# Fitting a minibinder to the GSK3-beta interaction protein

The surface this binder covers lies toward the C-terminal end of the GSK3-beta interaction protein from Microplitis. It is largely helical, flanked by loops, and mixes charged and hydrophobic side chains. A 78-residue minibinder meets it with its third and fourth helices.

Target sequence: MIHEEKVLDENEWKIEAQAIINDVKNHVLEINISHKLPSTNNKIYLNLTTLEGFKYTIEVSSAGFSIIADQHDTITNTRTQVFETPYGLLDSISEKYRESFGNDLIDKLNNLSDS

Starting binder: SRRAERILEAMIYHGGGEAIELLEEIREEENFLEFLKELAKEVLEYYEEAIEEGDEEEAEEFKALAIALYELAKKVKS

A model of the two together, with the target as the first chain:
């Protein structure tokens, strides 16, 4: 199999970012594409507020997901390790994300009998 | 439950093949849907424990298993 690293353009990064946002939005207070930090052909930035109320800027690139600031719309020289998925990142930093995911799944399981 | 513990033990120590065989034995019983719901909830507990212990790879495996059990339960209900 001949596969190279996936290369996205700026528009494709926005589409990917929106898919991520839709996947996790019910388990965070806020997640959206940063309007102040420009996306490029190589990366896009997300603003995250966890259910705990903690704020972060996330850099998304072909390398994965990393936190680059503990505020919205901010770039610093400090970043976490790169996570392969947004779910792994959220599992690492947000206890309430983990609880929300688990509770949602339990609710869905319990509702199978009622529908 | 004792059946759920046997399935989990098979998944942990014996791999998916034996776990599938145990699920097939139970699939024909009246309470298979409720068994799957119970098993998924127990797997979620193992997910929580893996997170607390810092076992990220194990946590991802248990999360994926819990989701798969939910999807199977949803299919069985329909």
């Amino acid at each position: 199999m001949i596969h190279e690293e996936k290369v996205l353009d700026e528009n494709e990064w926005k589409i990917e970012a929106q898919a991520i946002i839709n996947d996790v939005k019910n388990h965070v207070l806020e997640i959206n594409i940063s309007h102040k930090l420009p996306s490029t052909n190589n990366k896009i930035y997300l603003n995250l507020t966890t259910l705990e109320g903690f704020k972060y800027t996330i850099e998304v690139s072909s390398a994965g997901f990393s936190i680059i600031a503990d505020q919205h719309d901010t770039i610093t020289n400090t970043r976490t390790q790169v996570f392969e998925t947004p779910y792994g990142l959220l599992d690492s930093i947000s206890e309430k994300y983990r609880e929300s995911f688990g509770n949602d799944l339990i609710d869905k399981l319990n509702n199978l009998s009622d529908s | 439950s004792r059946r759920a513990e046997r399935i989990l033990e098979a998944m942990i120590y014996h791999g998916g093949g034996e776990a599938i065989e145990l699920l097939e034995e139970i699939r024909e019983e009246e309470n298979f849907l409720e068994f799957l719901k119970e098993l998924a909830k127990e797997v979620l507990e193992y997910y929580e424990e893996a997170i607390e212990e810092g076992d990220e790879e194990e946590a991802e495996e248990f999360k994926a298993l819990a989701i798969a059990l939910y999807e199977l339960a949803k299919k069985v209900k329909s």

Every structure and every effect of a mutation here is computed, not measured. Each mutant is built on the working design, the best so far, and compared with it. Mutations are always in the binder, and any residue numbered above 78 belongs to the target.

## Around the target's Asp91

Does Leu33Lys/Tyr47Arg/Ala64Gly make the binder–target association less stable?

Result: No, it is predicted to become more stable. On helix 3, Tyr47 hydrogen-bonds to the target's Asp91, whereas Arg47 forms a salt bridge with it and rests against Phe101. The binder's Lys63 gives up its own bridge to Asp91, and Glu56 gains backbone hydrogen bonds to Glu84 and Thr85. Positions 33 and 64 make little or no contact, so arginine is the likeliest contributor, though it is not tested alone. All three mutations enter the working design.

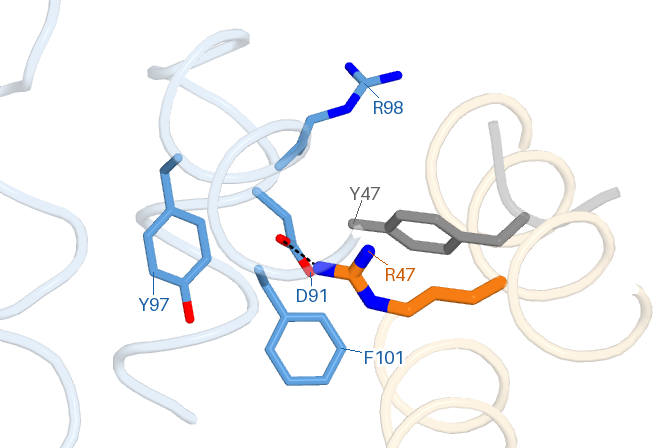
Tyr47Arg beside Asp91, Tyr97, Arg98 and Phe101, with the old side chain gray, the new one orange and target residues blue. Throughout, dashed lines are the polar contacts of just the one model drawn; some don't hold up in repeat predictions, and the text doesn't count them.

Is Glu48Arg/Glu56Phe expected to increase the binder's affinity for the target?

Result: No, essentially no change is expected. Arg48 loses the salt bridge that glutamate makes with the target's Arg98. On helix 4, Phe56 trades hydrogen bonds to Glu84 and Thr85 for packing against Asp91 and Ser92. The new packing may offset the polar losses, but neither mutation is kept.

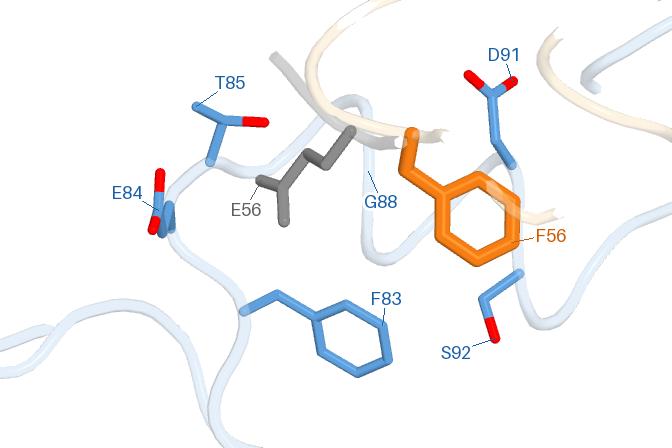
Glu56Phe with the target's Phe83, Glu84, Thr85, Gly88, Asp91 and Ser92.

Can Glu48Asp/Lys63His/Ala73Gly out-bind the working design?

Result: Yes, and by a wide predicted margin. Lys63, on helix 4, touches only the target's Phe101. His63 nestles against Tyr87, Tyr97 and Phe101 while hydrogen-bonding to Asp91, and a polar ring plausibly suits this mix of aromatics and an acid. Asp48 preserves the bridge to Arg98, and position 73 still only grazes Leu112. The binder also shifts its pose, bringing Lys33 against Leu112, so credit cannot go to histidine alone. All three are carried forward.

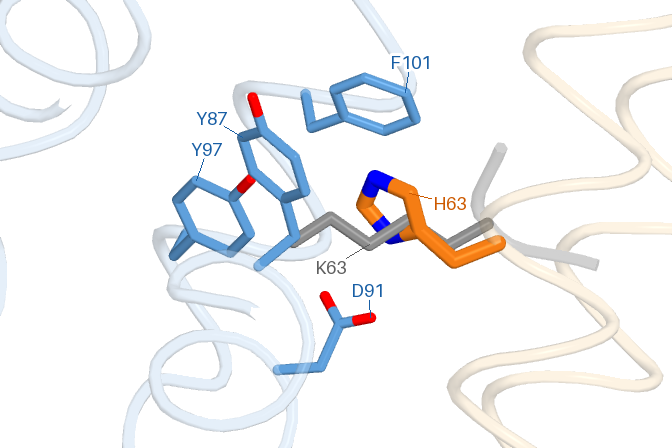
Lys63His near the target's Tyr87, Asp91, Tyr97 and Phe101, with the old binder laid onto the new pose.

## Along the target's Leu105 to Leu112

In which direction does Ile20Lys/Lys37Ile push binding?

Result: Upward, the model predicts. On helix 3, Lys37 lies against the target's Ile106 and Asn110 and hydrogen-bonds to the latter. Ile37 gives up that bond but keeps the packing and extends it to Leu109. A branched hydrocarbon probably suits these greasy neighbors better than a charge does. Position 20, on helix 2, has no lasting contact either way. Both mutations join the working design.

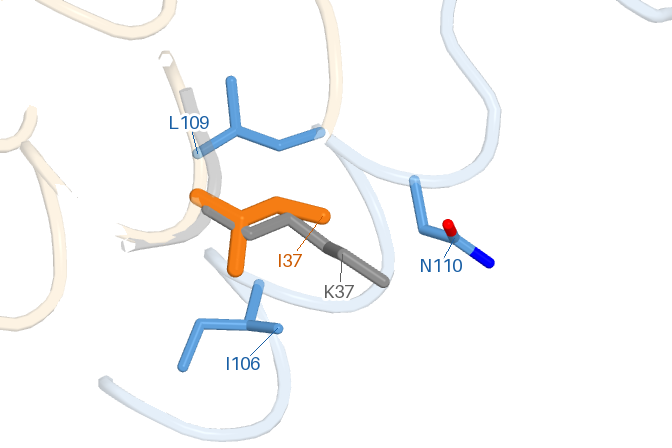
Lys37Ile with the target's Ile106, Leu109 and Asn110.

How does Arg47Val/Tyr70Asn/Lys74Arg alter the interaction with the target?

Result: The predicted interaction is greatly diminished. Val47 still touches the target's Asp91 but cannot form a salt bridge, and it loses Arg98. On helix 4, Tyr70 spreads across Leu105, Lys108 and Leu109, while the smaller Asn70 offers only a hydrogen bond to Lys108. Arg74 lets go of Leu112. Charge pairing and hydrophobic cover disappear together, so their shares are unclear. The working design stands.

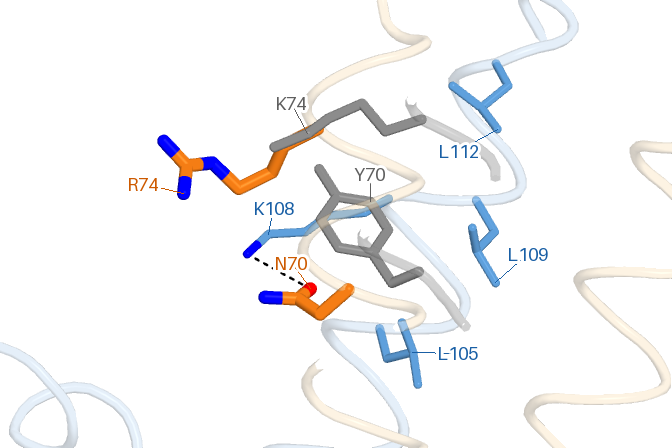
Tyr70Asn/Lys74Arg facing the target's Leu105, Lys108, Leu109 and Leu112.

For Leu23Ile/Lys41Arg/Ala66Gly, which way does binding move?

Result: Downward; predicted binding deteriorates, and the mutant is dropped. The contacts do not explain why. Position 23 stays off the target, Arg41 leans on Ile106 as lysine does, and position 66 still only brushes Leu105. Glycine may weaken helix 4, or isoleucine may disturb the binder's own packing.

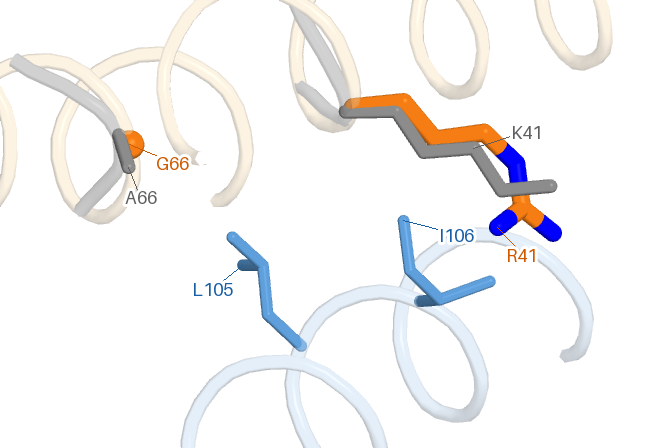
Lys41Arg/Ala66Gly with the target's Leu105 and Ile106.

Does Glu56Lys/Glu60Ile/Tyr70Arg make the association less stable?

Result: Yes, much less stable in the prediction, and it is set aside. The mutant has no reliable placement on the target, so only the old contacts can be read. All three sites are on helix 4: Glu56 hydrogen-bonds to the target's Gln81, Glu60 to Glu84 and Thr85, and Tyr70 covers Leu105 and Leu109. Arginine at 70 would also bring a positive charge near Lys108, a possible further penalty.

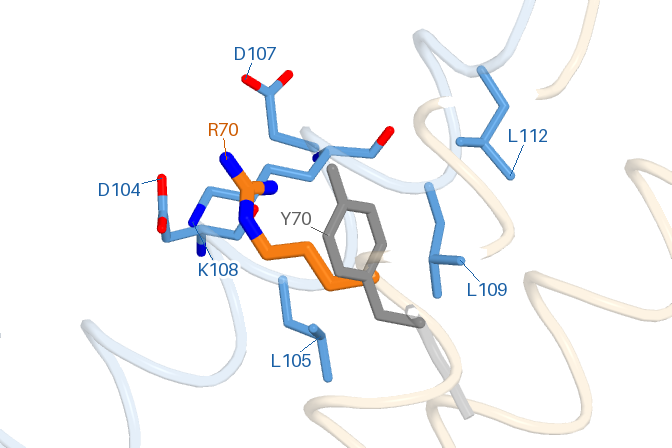
Tyr70Arg laid onto the earlier design's pose, near the target's Asp104, Leu105, Asp107, Lys108, Leu109 and Leu112.

## Between the target's Asp91 and Arg98

Is Lys41Arg/Arg47Lys/Asp48Tyr expected to increase affinity?

Result: No, a large decrease is expected. Lys47 keeps the salt bridge to the target's Asp91 but lacks arginine's packing and its hydrogen bond to the Arg98 backbone. Tyr48 reaches that backbone, at the cost of aspartate's salt bridge to Arg98. Arg41 loosens its contact with Ile106. Bridging Asp91 appears insufficient by itself, and nothing is kept.

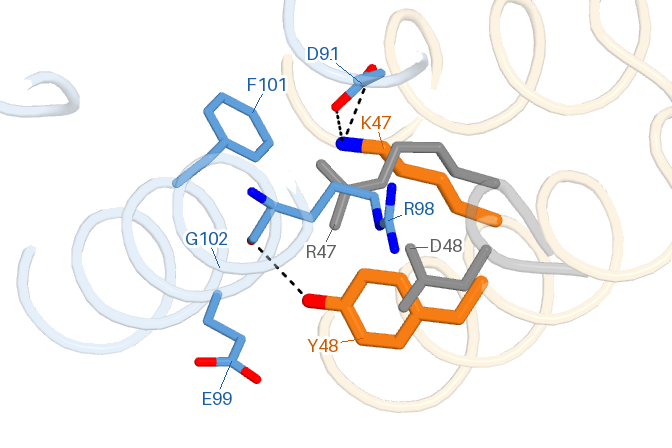
Arg47Lys/Asp48Tyr with the target's Asp91, Arg98, Glu99, Phe101 and Gly102.

Can Lys33Tyr/Ile37Thr/Arg47His out-bind the working design?

Result: No, it is predicted to fall far short. His47 still contacts the target's Asp91 and Arg98, but a hydrogen bond replaces the salt bridge. Thr37, smaller and more polar than isoleucine, retains only Ile106. Tyr33 lies against Leu112 and Ser113 without lysine's hydrogen bond to the Asn110 backbone. Helix 3 seems to loosen at both ends, and the working design stays.

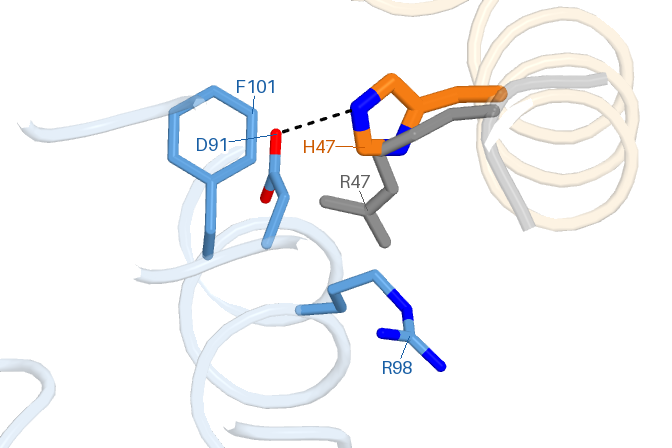
Arg47His with the target's Asp91, Arg98 and Phe101.

In which direction does Asp48Glu/Ala59Tyr/Lys77Glu push binding?

Result: Sharply downward in the model, so it is discarded. Glu48 keeps the bridge to the target's Arg98, and position 77 loses only a glancing contact with Ser113. On helix 4, Ala59 hardly reaches Asp91, whereas Tyr59 presses against it and forms a hydrogen bond. Meanwhile the binder's Arg47 loses its packing on Asp91 and its bond to the Arg98 backbone. The bulky ring may be crowding an established partner.

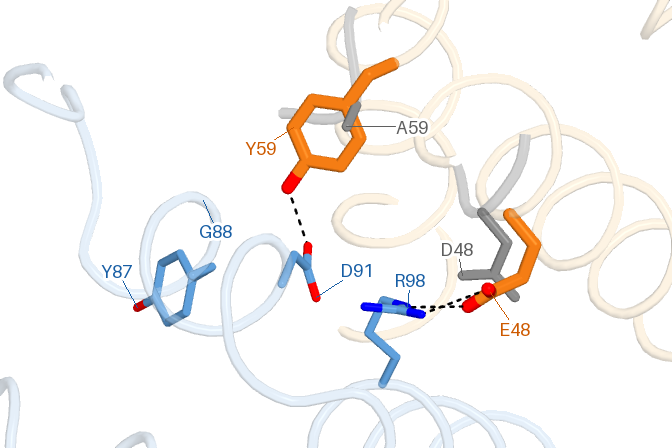
Ala59Tyr/Asp48Glu with the target's Tyr87, Gly88, Asp91 and Arg98.

How does Leu36Asn/Lys41Ala/Arg47Val alter the interaction?

Result: It is greatly diminished in the prediction, with no trustworthy bound arrangement to inspect. In the working design, Leu36 rests on the target's Leu109, Lys41 on Ile106, and Arg47 pairs with Asp91. Shorter or more polar side chains would plausibly weaken all of these helix 3 contacts. None is adopted.

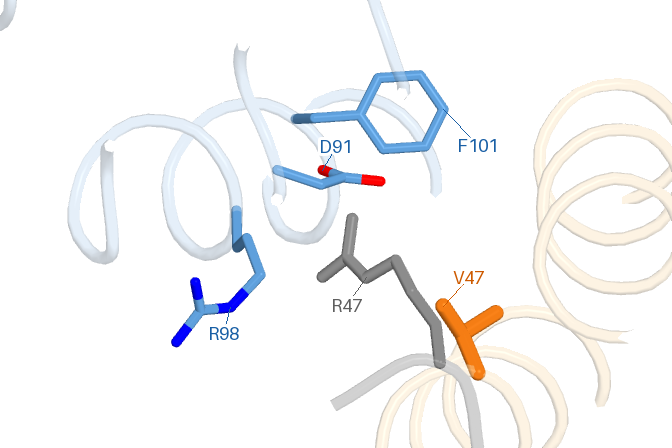
Arg47Val laid onto the earlier design's pose, beside the target's Asp91, Arg98 and Phe101.

For Ile51His/His63Val, which way does binding move?

Result: Downward; weaker binding is predicted. His51, on helix 3, adds hydrogen bonds to the target's Asp91 and Arg98, which isoleucine only packs against, but the binder's Asp48 loses its bridge to Arg98. Val63 still touches Tyr87 and Asp91 while losing Tyr97, Phe101 and the hydrogen bond to Asp91. This fits the idea that a polar ring suits position 63, although both mutations may contribute. The working design is unchanged.

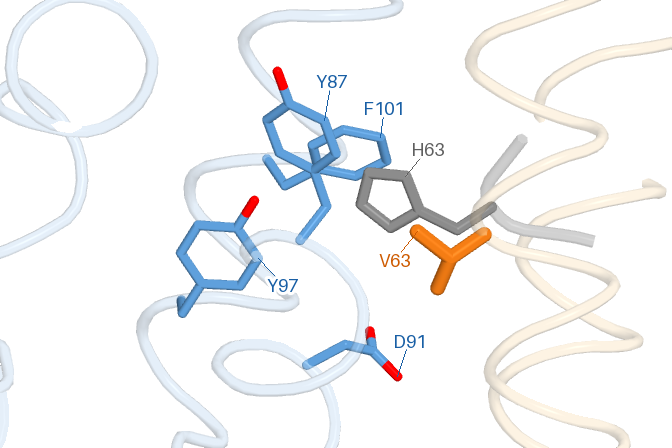
His63Val with the target's Tyr87, Asp91, Tyr97 and Phe101.

Does Glu29Asp/Arg47Tyr/Glu56Gln make the association less stable?

Result: Yes, predicted stability drops steeply, and the mutant is left behind. Tyrosine, the original residue at 47, packs against the target's Asp91, Arg98 and Phe101 but offers Asp91 only a neutral hydrogen bond. The binder's Asp48 also loses its bridge to Arg98. Gln56 retains the bond to Gln81 and loop position 29 stays clear of the target, making position 47 the main suspect.

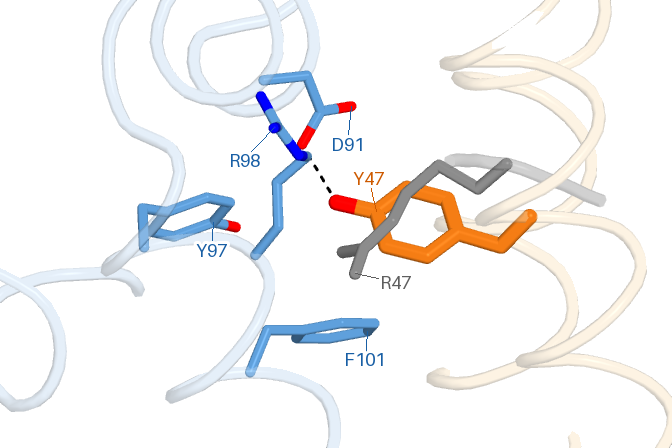
Arg47Tyr with the target's Asp91, Tyr97, Arg98 and Phe101.

## The flanks: Gln81 to Thr85 and Ile106 to Ser113

Is Lys33Phe/Ile37Asp/Glu56Ser expected to increase affinity?

Result: No, a decrease is expected. Asp37 only skims the target's Ile106, Leu109 and Asn110, as might be expected of a short acid facing hydrophobic residues. Phe33 contacts Leu112 and Ser113 but cannot hydrogen-bond to Asn110 as lysine does. Ser56 keeps the bond to Gln81 and loses the packing against Phe83. None is carried forward.

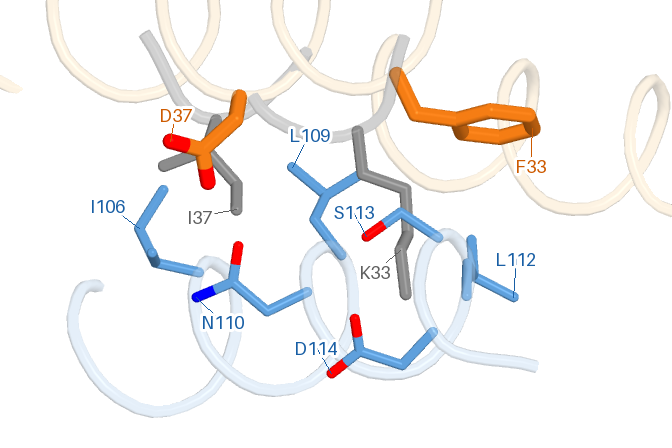
Lys33Phe/Ile37Asp with the target's Ile106, Leu109, Asn110, Leu112, Ser113 and Asp114.

Can Gly16Glu/Arg47Lys/Glu60Ala out-bind the working design?

Result: No, it falls short in the prediction and is dropped. Lys47 again keeps only the salt bridge to the target's Asp91. Ala60 abandons glutamate's hydrogen bonds to Glu84 and Thr85, and the binder's His63 loses touch with Asp91 and Tyr97. Position 16 makes no lasting contact. The loss is milder than with the earlier Lys47 mutant, hinting that Asp48Tyr adds to the cost there.

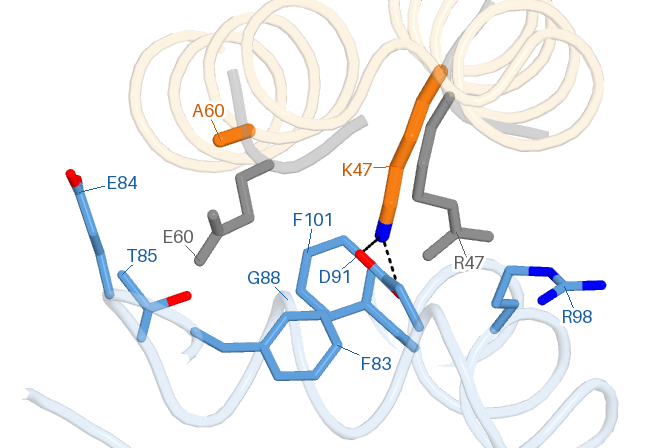
Arg47Lys/Glu60Ala with the target's Phe83, Glu84, Thr85, Gly88, Asp91, Arg98 and Phe101.

In which direction does His14Glu/Lys41Arg push binding?

Result: Nowhere; predicted binding stays about level, so the working design remains. Position 14, on helix 1, is off the interface, and either long basic side chain at 41 can lie against the target's Ile106. This suggests that the earlier losses involving Lys41Arg owe more to the mutations accompanying it.

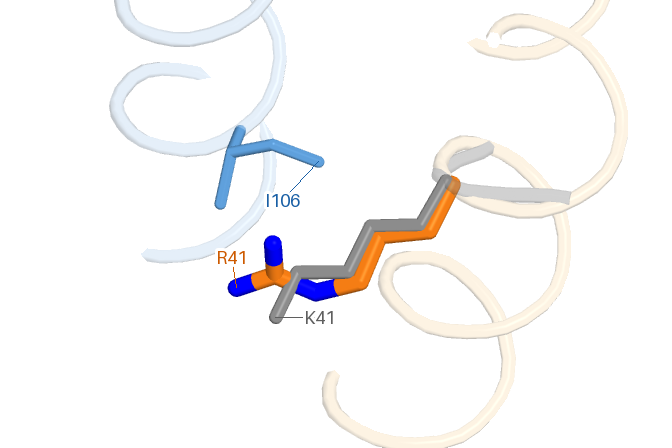
Lys41Arg beside the target's Ile106.

How does Leu36Phe/Ala40Gly/Glu60Val alter the interaction?

Result: The predicted interaction is greatly diminished. Phe36 extends leucine's contact with the target's Leu109 to Leu112, while position 40 remains marginal. Val60 cannot make glutamate's hydrogen bonds to Glu84 and Thr85, and the binder's Ile67 and Tyr70 lose Tyr87 and Leu105, respectively. Helix 4 may have lost an anchor, though glycine could also weaken helix 3. The mutant is not kept.

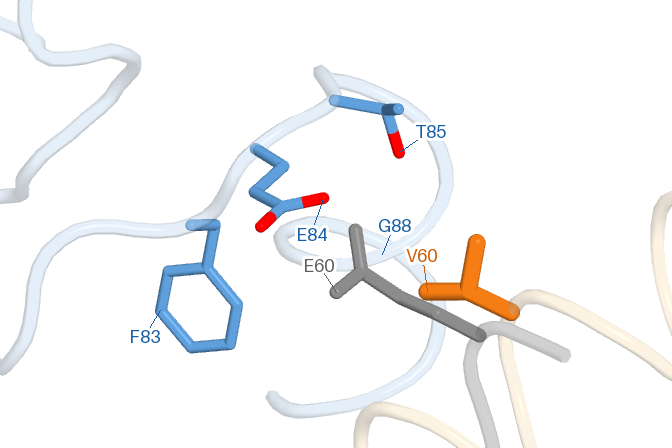
Glu60Val with the target's Phe83, Glu84, Thr85 and Gly88.

## The whole interface

The best design overall is the one reached with Ile20Lys/Lys37Ile, which also carries Leu33Lys/Tyr47Arg/Ala64Gly and Glu48Asp/Lys63His/Ala73Gly. Its interface is modelled with confidence, and it is predicted to bind far better than the starting binder.

Final binder: SRRAERILEAMIYHGGGEAKELLEEIREEENFKEFLIELAKEVLEYRDEAIEEGDEEEAEEFHGLAIALYELGKKVKS

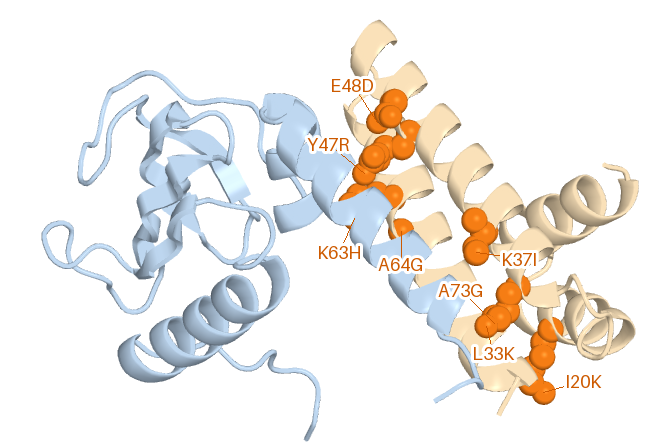
The final complex, with the target pale blue, the binder pale orange and side chains that differ from the start as orange spheres.

Because mutations come in groups, the preferences at single positions are inferences. At the center, the predictions favor arginine at binder position 47, pairing with the target's Asp91 while reaching the Arg98 backbone. Every mutant that replaces it fares worse, even with lysine. They also favor aspartate at 48 opposite Arg98, and histidine at 63 between Asp91 and the aromatic Tyr87, Tyr97 and Phe101.

Along the target's Leu105, Ile106 and Leu109, the predictions favor hydrophobic cover from the binder's Leu36, Ile37 and Tyr70, with lysine or arginine tolerated at 41. At the edges they favor hydrogen bonds: Lys33 to the Asn110 backbone, and Glu60 to Glu84 and Thr85.

They argue against small polar residues at 37 or 70, nonpolar residues at 60, and a bulky ring at 59, where a new contact with Asp91 may come at the expense of Arg47.